The target was a Streptomyces protein of the DUF5959 family, possibly a single domain of it. The site lay mainly along a helical stretch near its amino terminus, with an adjoining loop, neighbouring strand residues and a helical patch near the carboxyl terminus. The binder was an 85-residue miniprotein with three helices. All structures and effects on binding described here were inferred by computation, and none was observed in an experiment.

Target sequence: MQNGTWEKIKGNLVHRVVQEAAVVDEVQVVELFRFADPVQSVTVEVRCGEPLLMGEDRYYAAEIVVESGFVSGRVGLQVSLEDLDEWKRCLAALQAEEGVEWPAGDRSAWLSVVPDDPVEVTVHDSPSTQIAVCVPIDVDAEWLRENRLRLAGFRKAIEGSS

Starting binder sequence: MAEEVEKMANKLVDLVDKTMEAKDNGDDRGIAENIIEFQRAAEDLIDYTREALKALGAPEGVSRRMMSAVYNFIGSLWSYIVNNL

A model of the two together, with the target as the first chain:
Amino acid sequence: MQNGTWEKIKGNLVHRVVQEAAVVDEVQVVELFRFADPVQSVTVEVRCGEPLLMGEDRYYAAEIVVESGFVSGRVGLQVSLEDLDEWKRCLAALQAEEGVEWPAGDRSAWLSVVPDDPVEVTVHDSPSTQIAVCVPIDVDAEWLRENRLRLAGFRKAIEGSS
Amino acid sequence: MAEEVEKMANKLVDLVDKTMEAKDNGDDRGIAENIIEFQRAAEDLIDYTREALKALGAPEGVSRRMMSAVYNFIGSLWSYIVNNL
């Protein structure tokens, strides 16, 4: 004999969790990379659905986001496909314990990462205020692997764009 | 992500149904085996969701909300099992 109440309950439970997953699939702003500890973070957020198309070039609107109890702020930049290739090279350099600056070209806001203990992320608001903010971050052991996942995921997500 | 979550969620629901069927048949070994599989499938859903959120670059608040939804889903199914054995 059918349990009509359980049939409704299980259907609602599946619908709710799937609906939350569908909301995640529709998020337009994603983290290209993140340096974080429980106290503070530096993240690059990129809008993946509406690139600016300039001939063969694509530019994605992005922000460098600093969150700390002392200082917080956002600075905007445009991220090109060449900048994504550069970030991949930066991650390789960071694995080799070499400092990096990204993005290249002195076009906009940029950041540097010095892979010390703690990791030092310095955000430069250029050419606007010319303020620089150095944020030491006590990253966990997975930070490099996770940022490789984020970059690969973003590249896969934008491959379907026309 | 929604498609894979749906597949994994349906698998968990099917295991609850199989556990109740085993109980109705007096199949104590079947109950135990389905509960072990439920626990493994729940861990798979948690692990998949955590890794998928990172690969999608989901912001931290979105990620916490999604993980909460997964834990609540699993907890509700587990509560049903416990209350009906």

In the starting model, the binder's first and third helices lay along the target's Trp6, Leu13, Val14, Val17, Val18, Ala21 and Val24, a nonpolar strip bordered by charged Lys10, Glu20 and Asp25. The second helix reached the target's Arg145 and Glu146, and the region just after it met Glu31 and Arg34. Every mutation was made in the binder, and each mutant was built from, and compared with, the best design so far.

The first mutant, Arg64Glu, ranked better than the starting design. Neither side chain at this third-helix position kept a steady contact with the target. Elsewhere, the binder's Pro59 gained packing on the target's Val27, while its Lys54 gained packing on Leu149, lost a salt bridge to Glu146 and approached the like-charged Arg150. These mixed changes gave no clear explanation, although reversing a charge may have suited the acidic or basic groups farther away. Glu64 was carried forward.

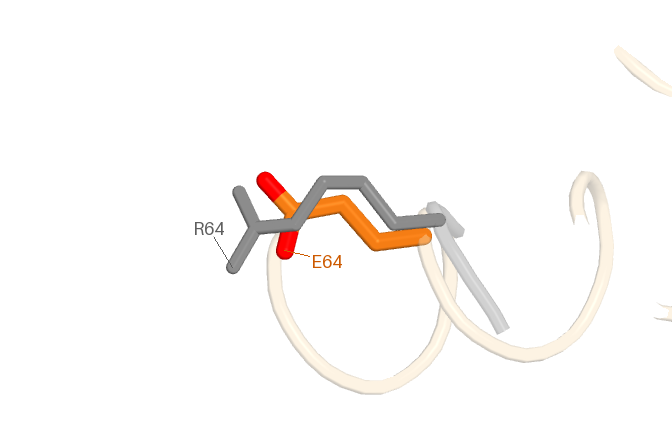
Arg64Glu, with the old side chain in gray and the new one in orange; target residues are blue in the close-ups, but none is near enough to be drawn here. Throughout, dashed lines are the polar contacts of just the one model drawn; the text counts only contacts that most of the models share.

Met1Pro + Val13Thr + Glu51Arg underperformed in silico and was set aside. Pro1 still packed on the target's Val24 but lost the backbone hydrogen bond to Asp25, and Thr13 packed on Lys10 as valine had. In the second helix, Glu51 had formed a salt bridge with the target's Arg145, whereas Arg51 found no steady partner. Losing either polar interaction could have mattered, but the effects could not be separated.

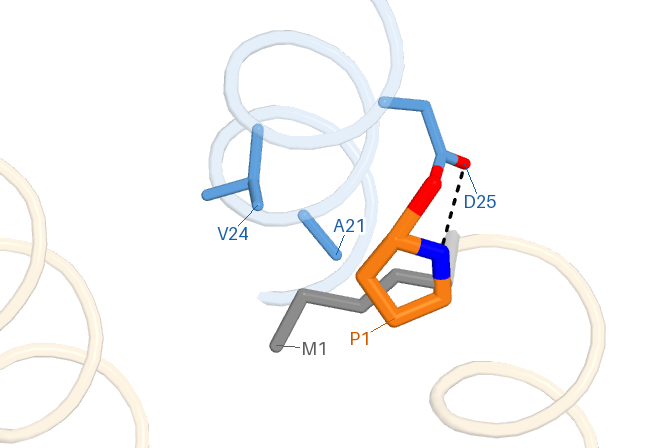
Met1Pro beside target Ala21, Val24 and Asp25, with the old binder laid onto the new pose.

Asn10Leu + Val62Leu + Ala69Ser was predicted to strengthen binding. In the first helix, Asn10 had only grazed the target's Val14, and leucine now packed against it, a natural pairing of nonpolar side chains. In the third helix, Leu62 kept valine's contact with Val24 but not with Val27, while Ser69 rested on Glu20 as alanine had. No single mutation could be credited, and all three entered the best design so far.

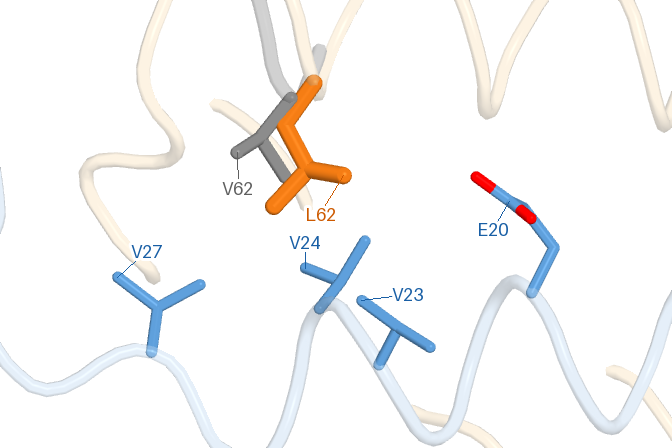
Val62Leu with target Glu20, Val23, Val24 and Val27.

Met1Pro + Val13Thr + Glu60Lys ranked far worse and was discarded. Pro1 again lacked the hydrogen bond to the target's Asp25, and Thr13 still touched Lys10. At the start of the third helix, Lys60 retained a backbone hydrogen bond to Glu31, but the salt bridge from Glu60 to the target's Arg34 gave way to two neighbouring positive charges. Repulsion was a plausible cause, though it was not tested alone.

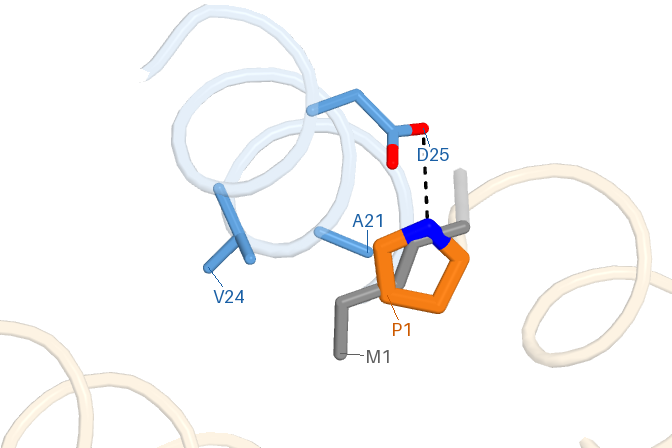
Met1Pro with target Ala21, Val24 and Asp25.

The single mutation Met66Leu was expected to hurt binding greatly, so methionine stayed. Both residues packed from the third helix against the target's Glu20, Ala21 and Val24, and the contacts therefore did not explain the loss. Perhaps the flexible, unbranched methionine fitted this surface in a way that branched leucine could not.

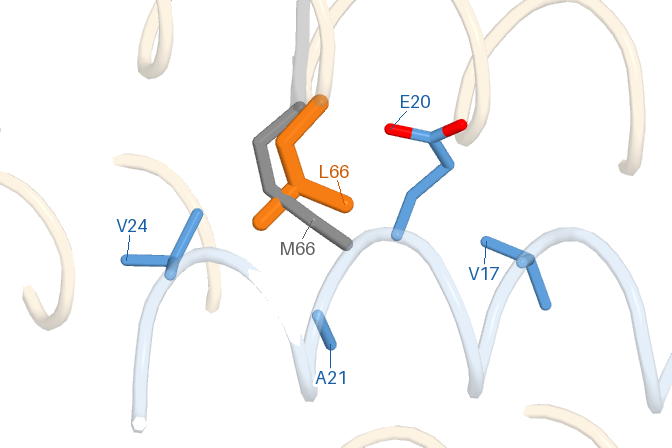
Met66Leu with target Val17, Glu20, Ala21 and Val24.

Ala58Ser also underperformed by a wide margin and was dropped. In the loop between the second and third helices, alanine had lightly touched the target's Val24 and Glu31, and serine brushed only Val24. The binder's Pro59 gained a contact with Val29, but its Glu51 lost the salt bridge to Arg145 and its Lys54 no longer packed on Glu146. The added hydroxyl may have disturbed the loop and shifted the preceding helix.

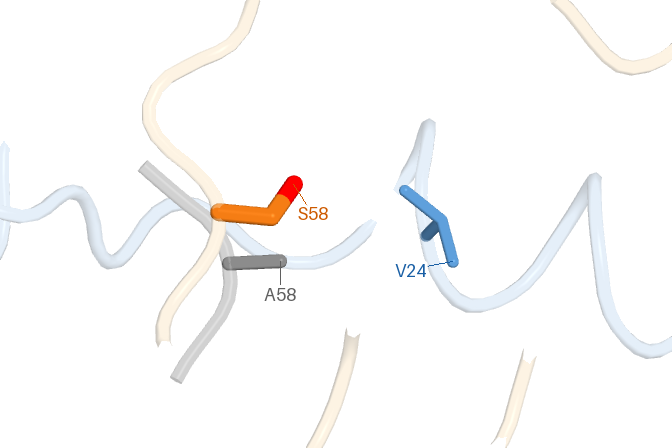
Ala58Ser beside target Val24.

With Ala9Leu, binding was predicted to weaken sharply. Alanine in the first helix had packed on the target's Val14, and leucine reached Val17 as well. However, the binder's Ala2 lost contact with Ala22, and its Val5 with both Val17 and Ala21. The larger side chain seemed to prop the start of the helix away from the target, costing more packing than it added. Ala9 was retained.

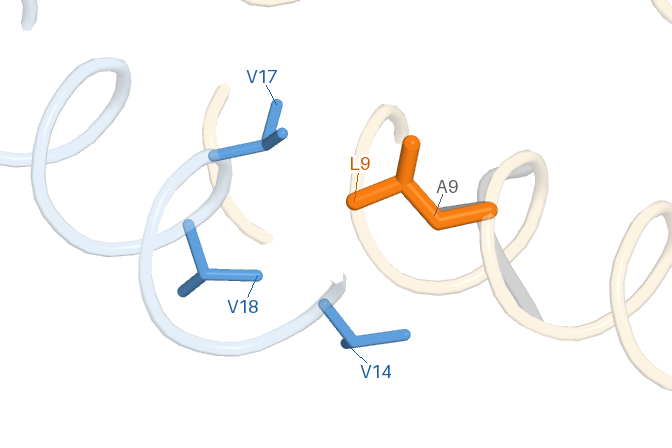
Ala9Leu with target Val14, Val17 and Val18.

Asp24Glu left the ranking essentially unchanged and was not adopted. This first-helix position had no steady target contact with either residue, so lengthening the side chain while keeping its charge had little to act on.

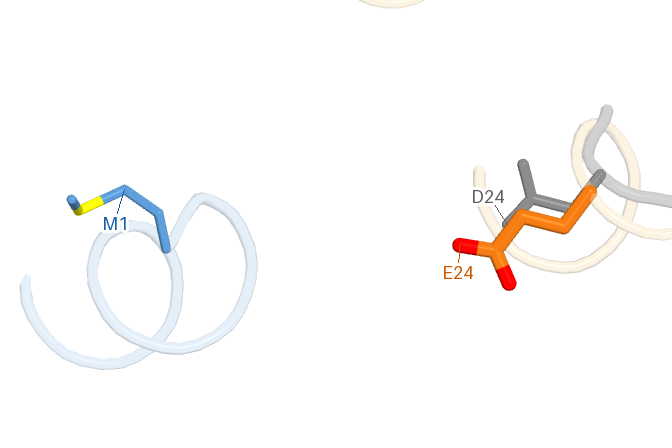
Asp24Glu near the target's Met1.

The reversion Ser69Ala performed about the same in silico as the best design so far, which kept its serine. Both small residues packed on the target's Glu20. The hydroxyl thus appeared dispensable, suggesting that the earlier gain from Asn10Leu + Val62Leu + Ala69Ser came from one or both leucines.

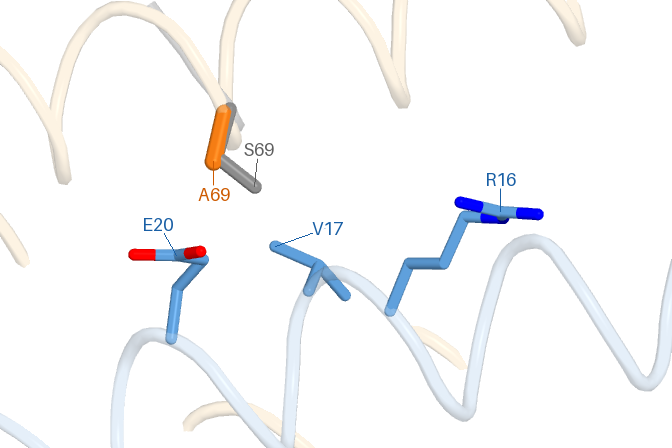
Ser69Ala with target Arg16, Val17 and Glu20.

Asp17Glu + Glu60Met + Tyr80Phe ranked much worse and went no further. In the first helix, Glu17 preserved the hydrogen bond to the target's Trp6 and the salt bridge to Lys10, and added packing on Trp6. Phe80, in the third helix, touched Trp6 as tyrosine had. Met60 still packed on the target's Arg34 but could not pair with its charge, and the binder's Ala9 lost contact with Val14. The missing salt bridge was again a suspect, although any of the mutations could have contributed.

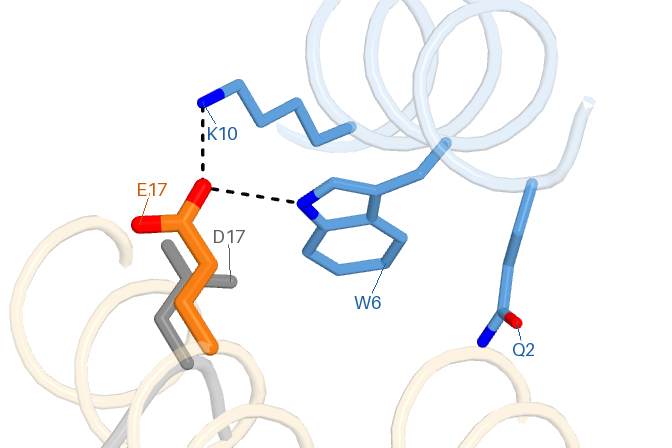
Asp17Glu with target Gln2, Trp6 and Lys10.

Ser69Pro was expected to hurt considerably and was rejected. Proline still packed on the target's Glu20, but it lacks the amide hydrogen needed for helical hydrogen bonding and probably distorted the third helix. Consistent with a wider shift, the binder's Glu51 and Lys54 lost their contacts with Arg145 and Glu146, respectively. A position that accepted both alanine and serine apparently still needed a regular helical backbone.

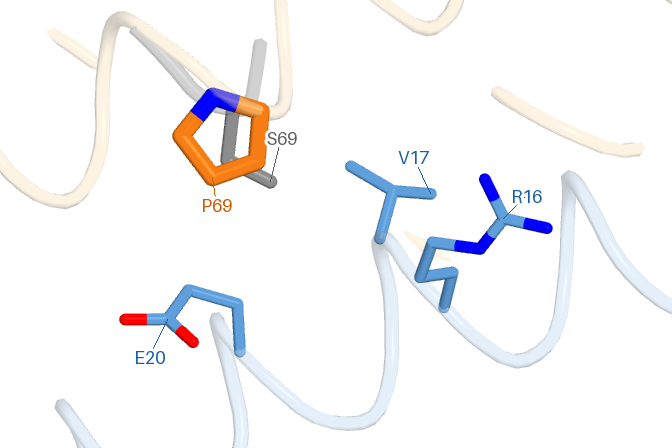
Ser69Pro with target Arg16, Val17 and Glu20.

Ala9Glu fell far below the best design so far in the ranking and was not kept. Alanine had packed on the target's Val14, but the mutant could not be placed reliably, so its contacts were unknown. Glutamate would bring both bulk and charge to a nonpolar surface. Together with the leucine result, this suggested that position 9 had room for only a small residue.

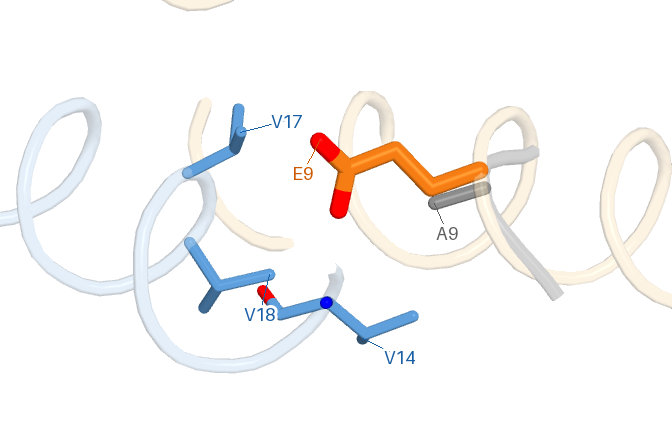
Ala9Glu with target Val14, Val17 and Val18.

For Met1Tyr + Leu56Tyr + Leu62Tyr, the prediction was much weaker binding, and the mutant was abandoned. The binder's Met1 and Leu62 had packed on the target's Val24, while Leu56, at the end of the second helix, had grazed Val24, Asp25 and Val30. Three aromatic rings may have overcrowded this shared region, but the modelled pose was too uncertain to show it.

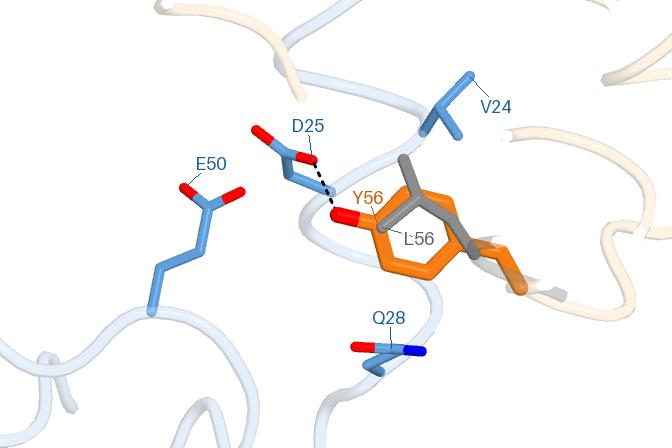
Leu56Tyr with target Val24, Asp25, Gln28 and Glu50.

Leu56Lys outperformed the best design so far in silico and replaced it. Where leucine had made only glancing contacts, lysine packed on the target's Val24 and formed a salt bridge with Asp25. Its hydrocarbon stem and charged tip suited a spot where a nonpolar residue adjoined an acidic one, which probably accounted for the gain.

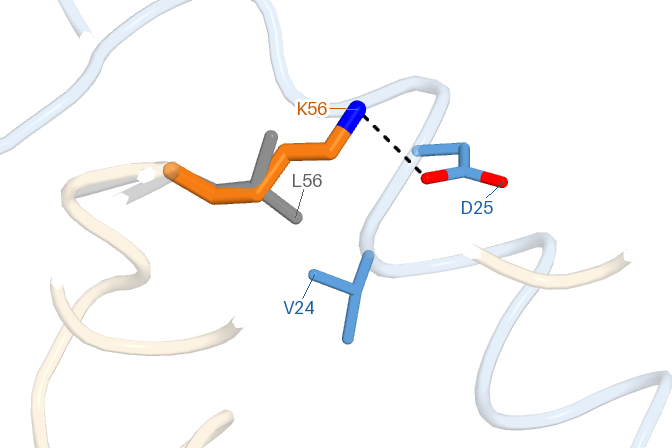
Leu56Lys with target Val24 and Asp25.

Leu62Met made no appreciable difference to predicted binding, and leucine stayed. Methionine kept the packing on the target's Val24 and extended it to Val27. The extra contact brought no evident benefit, implying that either nonpolar side chain served here.

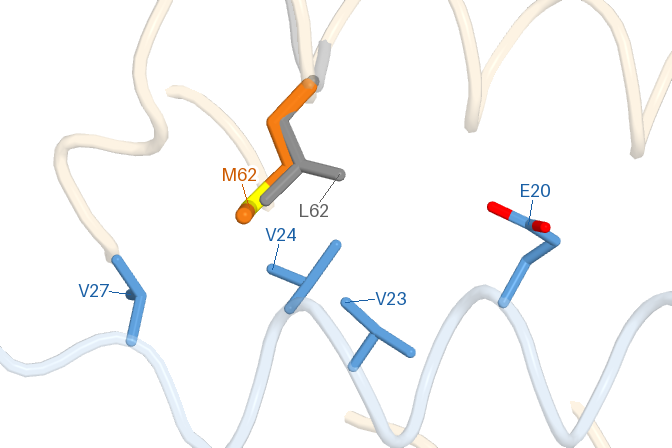
Leu62Met with target Glu20, Val23, Val24 and Val27.

Glu51Arg + Lys56Leu + Met66Leu ranked far worse and was not carried forward. Arg51 lost the salt bridge to the target's Arg145, Leu56 lost the one to Asp25, and the binder's Lys54 stopped packing on Glu146 and Leu149. Leu66 touched the same residues as methionine. Met66Leu had been very unfavorable alone, and Leu56 had ranked below lysine, so the result said little about Glu51Arg itself.

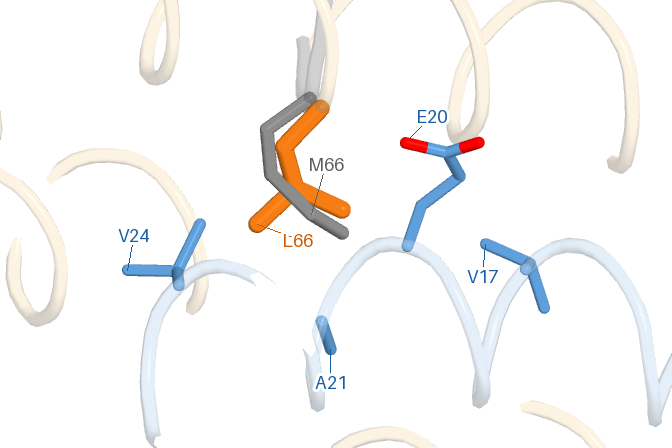
Met66Leu with target Val17, Glu20, Ala21 and Val24.

Ala55Leu was expected neither to help nor to hurt, and was not adopted. From the second helix, alanine had skimmed the target's Leu149, Arg150, Gly153 and Phe154, whereas leucine packed on Leu149 and Gly153. The binder's Tyr80 also gained a contact with the target's Met1, but its Lys54 lost a salt bridge to Glu146. These gains and losses may have cancelled.

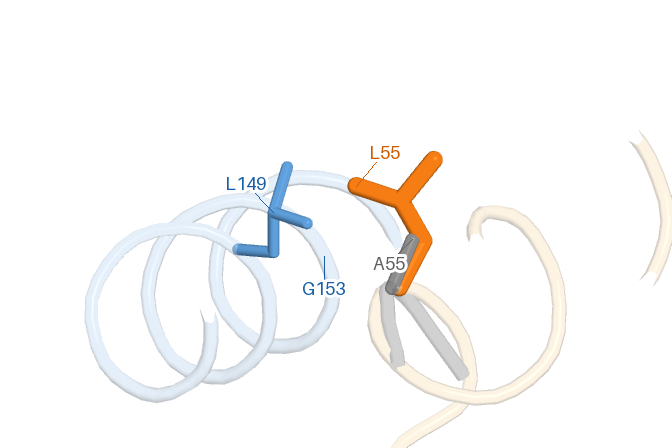
Ala55Leu with target Leu149 and Gly153.

The best design overall was therefore Asn10Leu + Leu56Lys + Val62Leu + Arg64Glu + Ala69Ser. It ranked far better than the starting design, and its interface was modelled with confidence.

Final binder sequence: MAEEVEKMALKLVDLVDKTMEAKDNGDDRGIAENIIEFQRAAEDLIDYTREALKAKGAPEGLSERMMSSVYNFIGSLWSYIVNNL

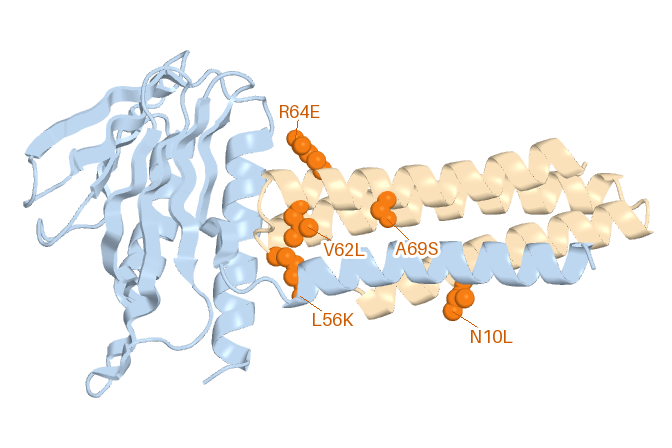
The whole final complex, with the target in pale blue, the binder in pale orange and the side chains that differ from the start as orange spheres.

The predictions favored a binder that fitted closely over the target's nonpolar strip. Binder Val5, Ala9, Leu10 and Phe73 covered the region around the target's Val14 and Val17, while Leu53, Leu62 and Met66 gathered around Val24. Binder Val16, Leu77 and Tyr80 packed on Trp6, though they were not tested individually. Shape appeared to matter as much as hydrophobicity: position 9 favored small alanine, and position 66 favored methionine over leucine. Position 62 accepted leucine or methionine, and position 69 alanine or serine.

Around that strip, the models favored complementary charges, most clearly binder Lys56 opposite the target's Asp25. Binder Asp17, Glu51, Glu60 and Arg65 paired with the target's Lys10, Arg145, Arg34 and Glu20, respectively, although the evidence for keeping Glu51 and Glu60 came only from combined mutations. Glutamate was preferred to arginine at binder position 64 despite making no steady contact. The predictions argued against bulk or charge at position 9, serine at 58, leucine at 66, proline at 69, and tyrosines placed together at 1, 56 and 62.